A methionine in a surface loop lay at the center of the binding site on arsenate reductase from Rhodocytophaga, flanked by glutamates on one side and by phenylalanine and asparagines on the other. All structures and binding effects described here were computed, and none was measured.

Target sequence: MDFNKDTVLIIYKGNSRSDKEGYGYASALKPHVHDIDVTKEPLTSTQIKEIADKLGVDVEALVDKESDIYKEEYTGMSFDASNWLNILSQKPGLLRTPIIFDGENGHIFESGRDVIKYGTTQKGM

Starting minibinder, 89 residues: HREREEQLRRAQRALRHAAIRLQLAVQNAEQQGPGTALAQAGRDEESLQRMLQEQLQQELRQAGLENLDPEIQRVLEEGRREHVRQMMQ

The two are predicted to dock like this:
């Protein structure tokens, strides 16, 4: 994946109204948009690892522990990074979204509304 | 009563966790090489049943559920068979 100064990278779930709200705001931040709807184009383990590395977080931090899939099937389980990569690549619903890279600056948001809130806070005005 | 219902929930969770761990182990082995012993065992129903039972016993022991009611044991046995059938698809 290219983490380009002139590009906003938006990783989101196309079936999530919340994610789509954040998409709308984030897509206006830079002239070029690279968007990935993980429900249609699941990320590979390599791509997920790149995202975690660029965010400076462990792979497990990308797991959405509030998702129904996690609560029903994975609560209380512990896995190493390799296993979490395999799980996340196979079950996009477990990925925390939206994830937005505004150039080199990447963030995981809890909701699309948080993207908007973050953007206005960063501008200061 | 309430204690039996809680034991059933915990036992069924242990079985789900055991199945997830086994399925991941088999998938990892397939990626390393389809000729490995674990990858080959993942294609054999009897081997999967044995491995899932072993993993389940580990999960139950760690959860302190080693002396389960026979009715709960029957539920786990049926669930184990169902999980392996799904893995074979």
């Amino acid at each position: 994946m290219d983490f380009n100064k002139d590009t906003v990278l938006i990783i989101y779930k196309g079936n999530s109204r919340s994610d789509k709200e954040g998409y709308g705001y984030a897509s206006a931040l830079k002239p070029h948009v690279h968007d990935i709807d993980v429900t249609k184009e699941p990320l590979t383990s390599t791509q997920i690892k790149e995202i975690a590395d660029k965010l400076g977080v462990d792979v497990e931090a990308l797991v959405d522990k509030e998702s129904d899939i996690y609560k029903e099937e994975y609560t209380g389980m512990s896995f190493d990074a390799s296993n979490w990569l395999n799980i996340l690549s196979q079950k996009p619903g477990l990925l925390r979204t939206p994830i937005i890279f505004d150039g080199e600056n990447g963030h995981i948001f809890e909701s699309g509304r948080d993207v908007i809130k973050y953007g206005t806070t960063q501008k200061g005005m | 009563h309430r204690e039996r219902e809680e034991q059933l929930r915990r036992a069924q969770r242990a079985l789900r966790h055991a199945a997830i761990r086994l399925q991941l182990a088999v998938q990892n082995a397939e990626q390393q090489g389809p000729g490995t012993a674990l990858a080959q065992a993942g294609r054999d129903e009897e081997s999967l049943q044995r491995m899932l039972q072993e993993q389940l016993q580990q999960e139950l022991r760690q959860a302190g559920l080693e002396n389960l009611d026979p009715e709960i044991q029957r539920v786990l046995e049926e669930g184990r068979r169902e999980h392996v059938r799904q893995m074979m698809q």

The binder met the target with its first helix. Each new design was made from the best one so far, called the working design, and compared with it.

## Design 1: positions 17 and 24

Binder His17 was changed to Arg and Leu24 to Tyr. The histidine had hydrogen-bonded to the backbone of target Thr75 and rested on Met77, while the leucine lay against target Phe79, Asn83 and Ile87.

The calculation strongly favored the pair, and this became the working design. Arg17 kept the histidine's contacts, added a hydrogen bond to the backbone of target Glu72 and lay along Glu73. Tyr24 covered the leucine's patch and hydrogen-bonded to target Asn86. Binder Arg13 and Arg16 gained contacts with the target glutamates, although Ile20 left target Phe79, and Gln27 and Asn28 lost hydrogen bonds to target Gln90 and Asn86, respectively. Both new side chains plausibly extended polar reach while preserving packing, but their contributions were not separated.

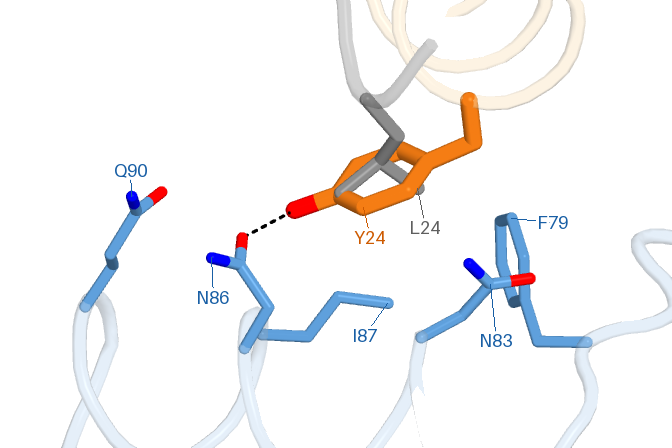
Leu24 to Tyr near target Phe79, Asn83, Asn86 and Ile87, with the old side chain gray, the new one orange and target residues blue. Here and below, any dashes link polar atoms that lie close in one sampled model; a bond that most other predictions lack is treated as absent in the text.

## Design 2: positions 17, 20 and 27

The binder edits were Arg17 to Leu, Ile20 to Leu and Gln27 to Met. Arg17 had bonded to the target backbone, Ile20 had contacted target Tyr74 and Met77, and Gln27 had grazed target Asn83 and Asn86. The design ranked far worse and could not be placed reliably on the target. Leucine's inability to replace the arginine's hydrogen bonds was one possible cause.

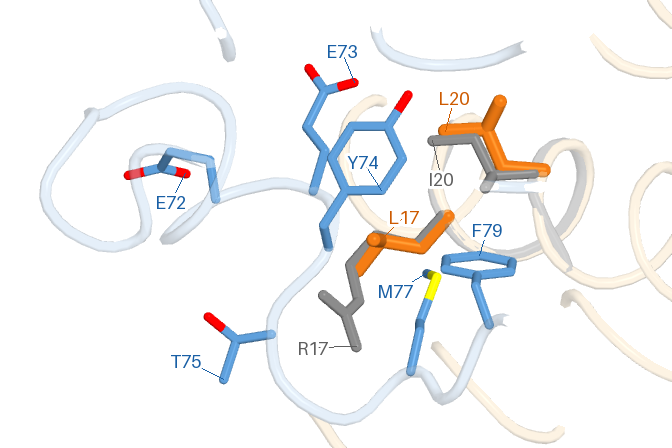
Arg17 to Leu and Ile20 to Leu, overlaid on the earlier pose near target Glu72, Tyr74, Thr75 and Met77.

## Design 3: position 40

Gln40, on the binder's second helix and without lasting target contact, was changed to Arg. The ranking was essentially unchanged, and the edit was not kept. Binder Arg17 gained a hydrogen bond to the backbone of target Glu73, but Arg40 found no partner and was probably too remote to matter.

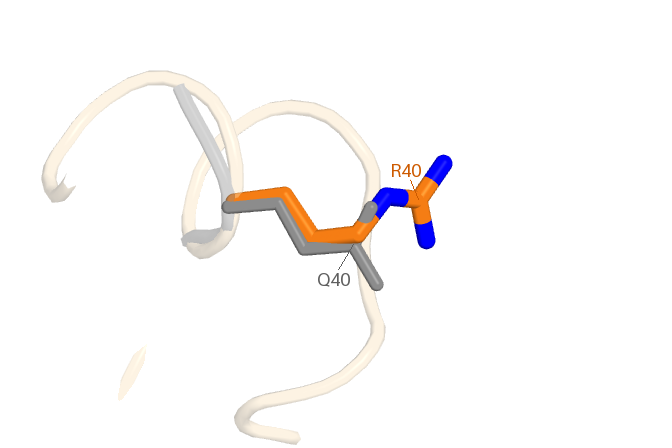
Gln40 to Arg, with no target residue near enough to be drawn.

## Design 4: positions 17 and 28

Binder Arg17 to Leu was paired with Asn28 to Tyr. The arginine had bonded to the backbone of target Glu72 and Thr75, and the asparagine to target Asn83. Together the edits were predicted to impair binding severely. No dependable binding mode emerged, possibly because hydrogen bonds were disturbed at both ends of the site.

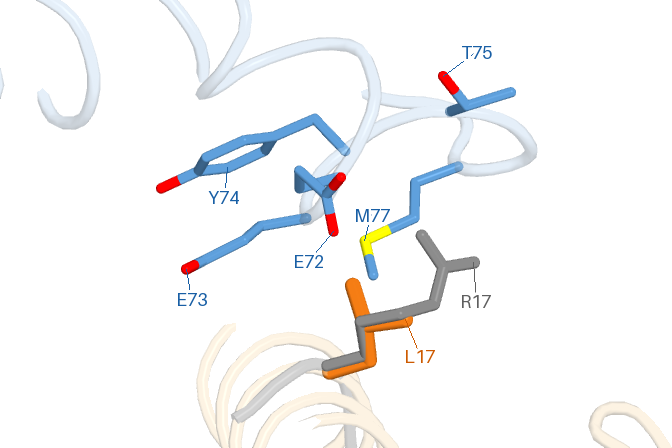
Arg17 to Leu, superimposed on the earlier pose beside target Glu72, Glu73, Thr75 and Met77.

## Design 5: positions 9, 17 and 21

Three binder arginines were edited: Arg9 to Lys, Arg17 to Ala and Arg21 to Lys. Arg9 had formed a salt bridge with target Glu72, and the others had lain against target Met77, with Arg17 also bonding to the backbone. This design was strongly disfavored by the calculation, and its placement was uncertain. The lysines preserved charge, making alanine the most drastic change chemically, though any of the edits could have contributed.

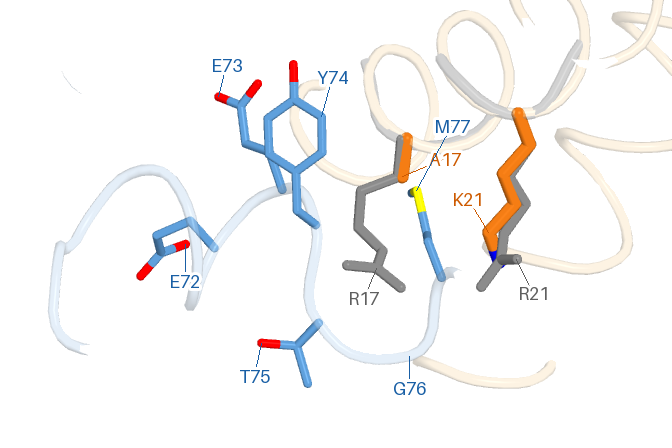
Arg17 to Ala and Arg21 to Lys, laid onto the earlier pose near target Glu72, Thr75 and Met77.

## Design 6: positions 20, 21 and 28

Binder Ile20 was changed to Tyr, Arg21 to Tyr and Asn28 to His. Ile20 and Arg21 had shared target Met77, with Ile20 also touching Tyr74, while Asn28 had bonded to target Asn83. The result ranked far worse, with no trustworthy model of the complex. The bulky rings may have crowded the helix away from the target.

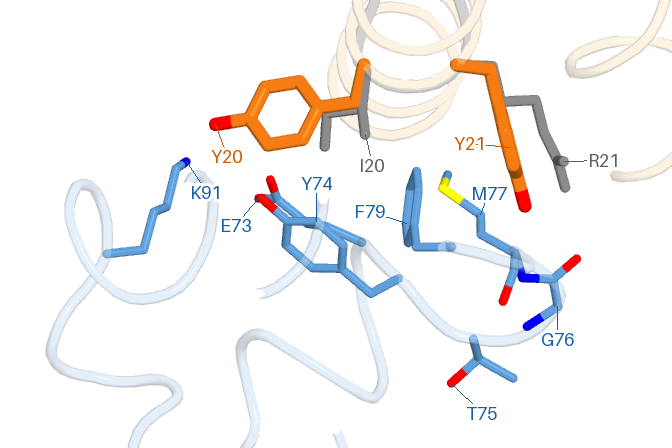
Ile20 to Tyr and Arg21 to Tyr, overlaid on the earlier pose near target Tyr74, Met77 and Phe79.

## Design 7: positions 13, 21 and 24

This design combined binder Arg13 to Lys, Arg21 to Val and Tyr24 to Asp. The old residues had engaged target Glu72, Met77 and the patch around Phe79, respectively. A large impairment of binding was predicted, and the binder's position was unresolved. Among other possible causes, a short, charged aspartate would have been a poor cover for target Phe79 and Ile87.

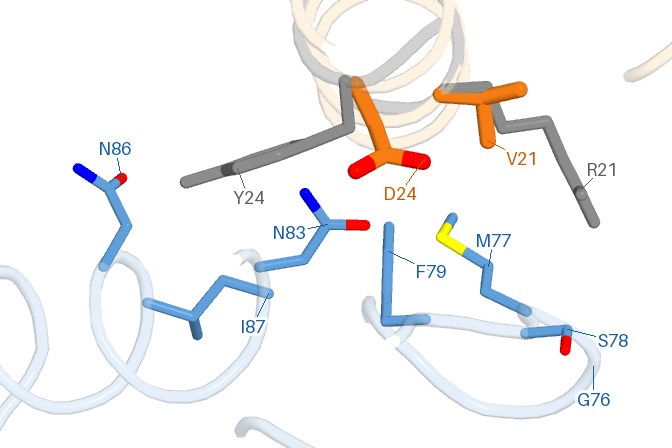
Tyr24 to Asp and Arg21 to Val, placed on the earlier pose near target Met77, Phe79 and Ile87.

## Design 8: position 28

Binder Asn28, hydrogen-bonded to target Asn83, was changed to Gln. The calculation strongly disfavored the edit. Gln28 bonded to target Asp80 instead, and binder Tyr24 lost its hydrogen bond to target Asn86. In this setting, an extra methylene apparently redirected the amide and unsettled the neighboring polar contacts.

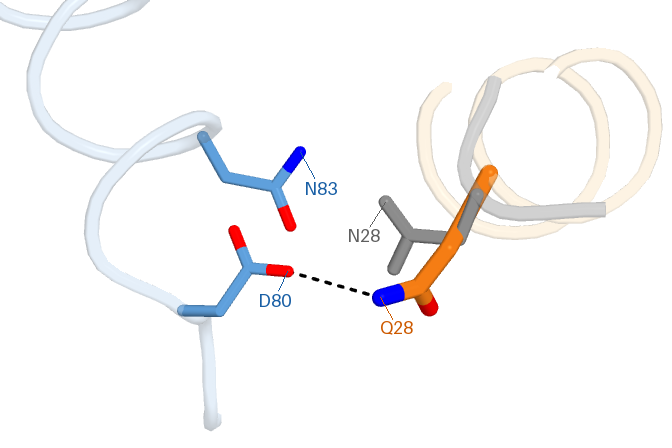
Asn28 to Gln beside target Asp80 and Asn83.

## Design 9: positions 24, 30 and 88

The binder edits were Tyr24 to Pro, Glu30 to Ala and Met88 to Leu. Only the tyrosine had made steady contacts, with target Phe79, Asn83, Asn86 and Ile87. The design ranked far worse and yielded no reliable complex. Proline removed the aromatic ring and probably distorted the helix, although its effect was not isolated.

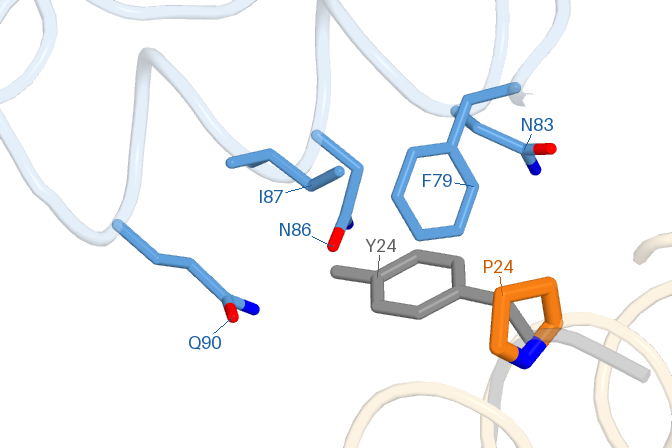
Tyr24 to Pro, overlaid on the earlier pose near target Phe79, Asn83, Asn86 and Ile87.

## Design 10: positions 17, 20 and 28

Binder Arg17 was changed to Tyr, Ile20 to Met and Asn28 to Gln. The first two had contacted the target stretch from Glu72 to Met77, and Asn28 had bonded to target Asn83. Binding was predicted to be greatly impaired, and new contacts could not be assigned. Asn28 to Gln had already been costly alone, so the effect of the other edits remained unclear.

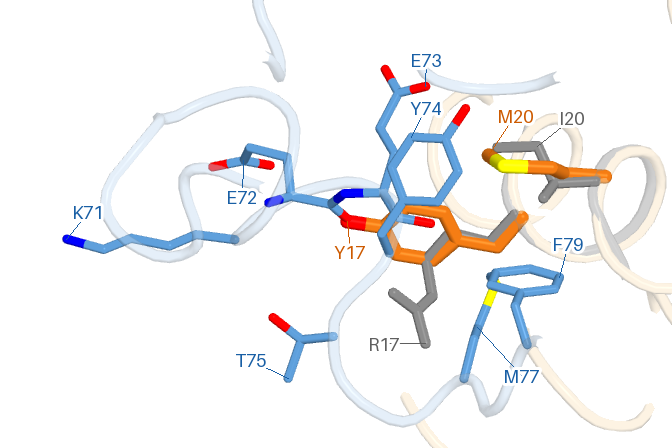
Arg17 to Tyr and Ile20 to Met, laid onto the earlier pose near target Glu72, Tyr74 and Met77.

## Design 11: position 28

Binder Asn28 to Gly removed the side chain at a position that had bonded to target Asn83. It ranked far worse. Gly28 made no lasting contact, and binder Tyr24 lost both its packing and its hydrogen bond with target Asn86. The asparagine may have steadied the tyrosine, and glycine may also have loosened the helix.

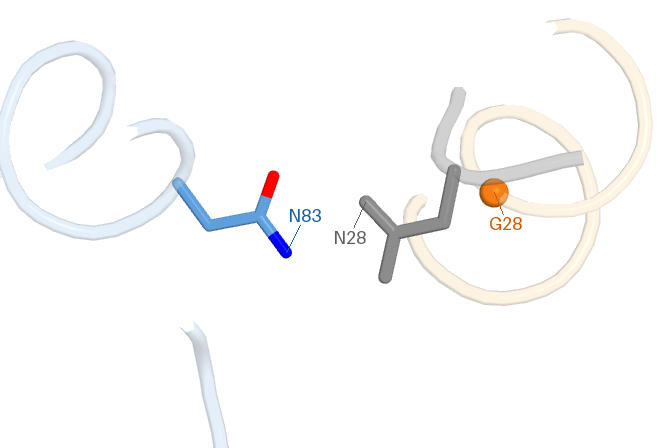
Asn28 to Gly beside target Asn83.

## Design 12: position 23

Binder Gln23, which had only brushed target Gln90, was changed to Pro. The edit was heavily disfavored by the calculation. Pro23 had no steady partner. Binder Arg13 and Arg17 gained hydrogen bonds to the target backbone, but Tyr24 no longer lay against target Asn86, and Asn28 lost its bond to target Asn83. Proline lacks a backbone amide hydrogen, so it likely bent the helix and displaced the residues beyond it.

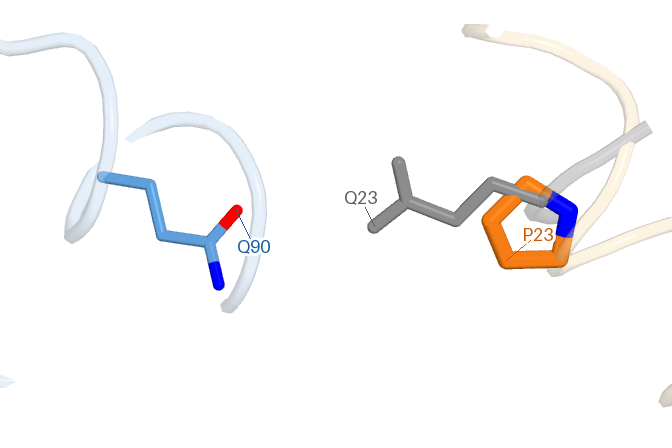
Gln23 to Pro beside target Gln90.

## Design 13: positions 17 and 27

Binder Arg17 to Val was combined with Gln27 to Leu. Arg17 had bonded to the target backbone and covered Glu73 and Met77, whereas Gln27 had skimmed target Asn83 and Asn86. The pair ranked far worse, without a dependable placement. Valine, being short, nonpolar and poorly suited to helices, was the likelier cause.

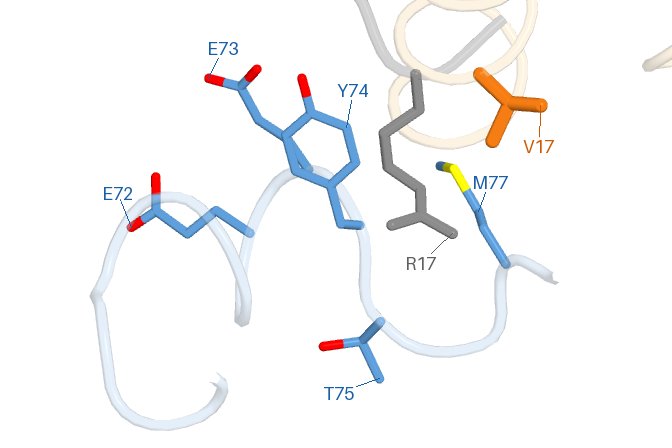
Arg17 to Val near target Glu72, Glu73, Thr75 and Met77.

## Design 14: positions 24, 28 and 31

Binder Tyr24 was changed to His, Asn28 to Leu and Gln31 to Met. Tyr24 and Asn28 had hydrogen-bonded to target Asn86 and Asn83, respectively, and Gln31 had just reached target Ser82. The calculation strongly disfavored the combination. His24 stayed on target Phe79 and Ile87 but bonded to Tyr74, Leu28 and Met31 made only glancing contacts, and binder Arg13 lost its packing against target Glu72. Losing the bonds to the target asparagines probably contributed.

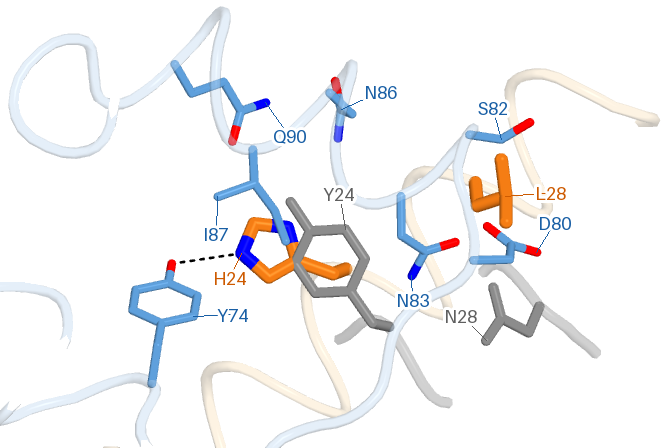
Tyr24 to His and Asn28 to Leu near target Tyr74, Asn83, Asn86 and Ile87.

## Design 15: positions 16, 17 and 27

The binder edits were Arg16 to Tyr, Arg17 to Asp and Gln27 to Tyr. Arg16 had formed a salt bridge with target Glu73, Arg17 had bonded to the adjacent backbone, and Gln27 had lightly touched target Asn83 and Asn86. These edits were predicted to impair binding greatly, and no reliable arrangement was found. Removing positive charge and adding a carboxylate opposite the target glutamates plausibly caused repulsion.

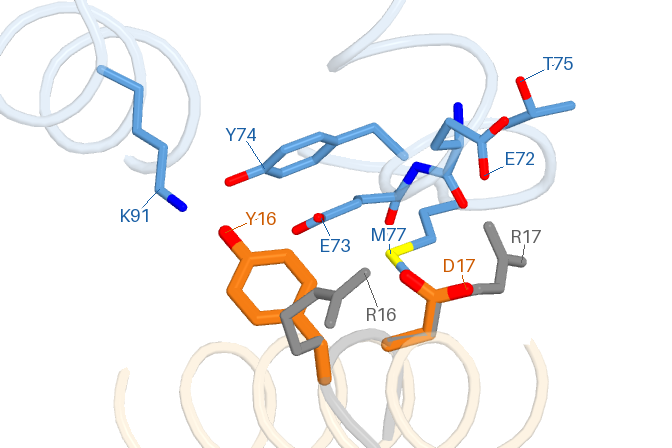
Arg17 to Asp and Arg16 to Tyr, superimposed on the earlier pose near target Glu72, Glu73 and Thr75.

## Design 16: position 27

Binder Gln27, in marginal contact with target Asn83 and Asn86, was changed to Met. This ranked better and became the working design. Met27 touched the same residues just as lightly, so the contacts did not explain the gain.

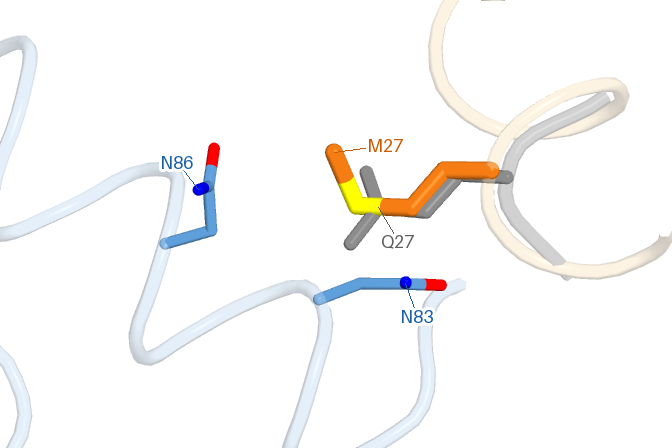
Gln27 to Met beside target Asn83 and Asn86.

## Design 17: positions 17 and 20

Binder Arg17 was changed to Gln and Ile20 to Val. In the working design, Arg17 had bonded to the backbone of target Glu73 and Thr75, and Ile20 had rested against target Glu73, Tyr74 and Met77. The calculation strongly disfavored the pair and left the binding geometry uncertain. Shorter side chains and the lost positive charge could both have been responsible.

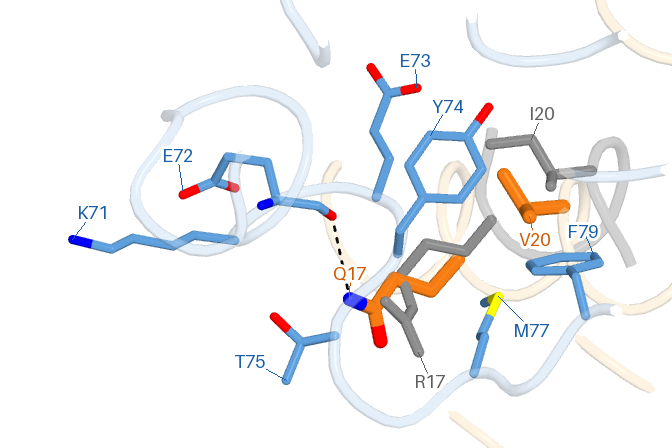
Arg17 to Gln and Ile20 to Val near target Glu73, Tyr74, Thr75 and Met77.

## Design 18: positions 1, 28 and 31

Binder His1 was changed to Ser, Asn28 to Gln and Gln31 to Arg. His1 had made no steady contact, Asn28 had bonded to target Asn83, and Gln31 had grazed target Ser82.

The edits were predicted to improve binding, and all were kept. Arg31 formed a salt bridge with target Asp80, lay against Ser82 and hydrogen-bonded to Asn83. Gln28 rested on target Asp80, binder Tyr24 gained a backbone hydrogen bond with target Asn83, and Ser1 remained unengaged. Because Asn28 to Gln alone had ranked far worse, Arg31 may have compensated by taking over the bond to Asn83. It was not tested separately, however, and Met27 was now also present.

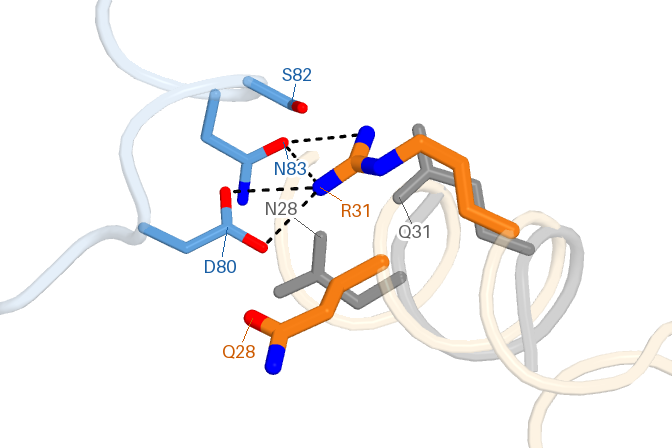
Gln31 to Arg and Asn28 to Gln beside target Asp80, Ser82 and Asn83.

## The final design and the target's preferences

Design 18 was the best overall and ranked far better than the start. It carried His1 to Ser, His17 to Arg, Leu24 to Tyr, Gln27 to Met, Asn28 to Gln and Gln31 to Arg.

Final sequence: SREREEQLRRAQRALRRAAIRLQYAVMQAERQGPGTALAQAGRDEESLQRMLQEQLQQELRQAGLENLDPEIQRVLEEGRREHVRQMMQ

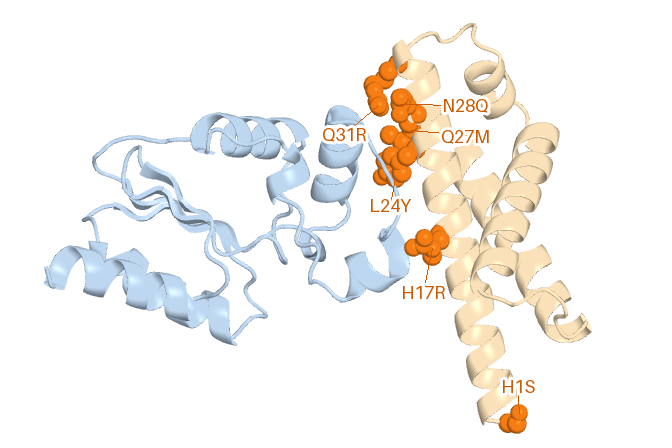
The whole final complex, with the target pale blue, the binder pale orange and side chains that differ from the start as orange spheres.

The predictions favored an unbroken helix with positive charge at both ends of its contact face and packing in the middle. Binder Arg9, Arg13 and Arg16 paired with target Glu72 and Glu73, and binder Arg31 with target Asp80. Binder position 17 suited arginine, which could lie along target Met77 while bonding to the loop backbone. Every design replacing it ranked far worse, though all carried other edits.

In the middle, the favored binders covered target Met77 with Ile20 and Arg21, and used Tyr24 to combine aromatic packing against target Phe79 and Ile87 with a hydrogen bond to Asn86. Methionine was preferred to glutamine at binder position 27, and the best designs offered target Asn83 a polar partner from position 28 or 31. The predictions argued against proline or glycine in this stretch of helix and against giving up the hydrogen bonds to target Asn83 and Asn86. Less directly, since those edits came in groups, they also disfavored acidic side chains at binder positions 17 and 24 and bulky rings at 20 and 21.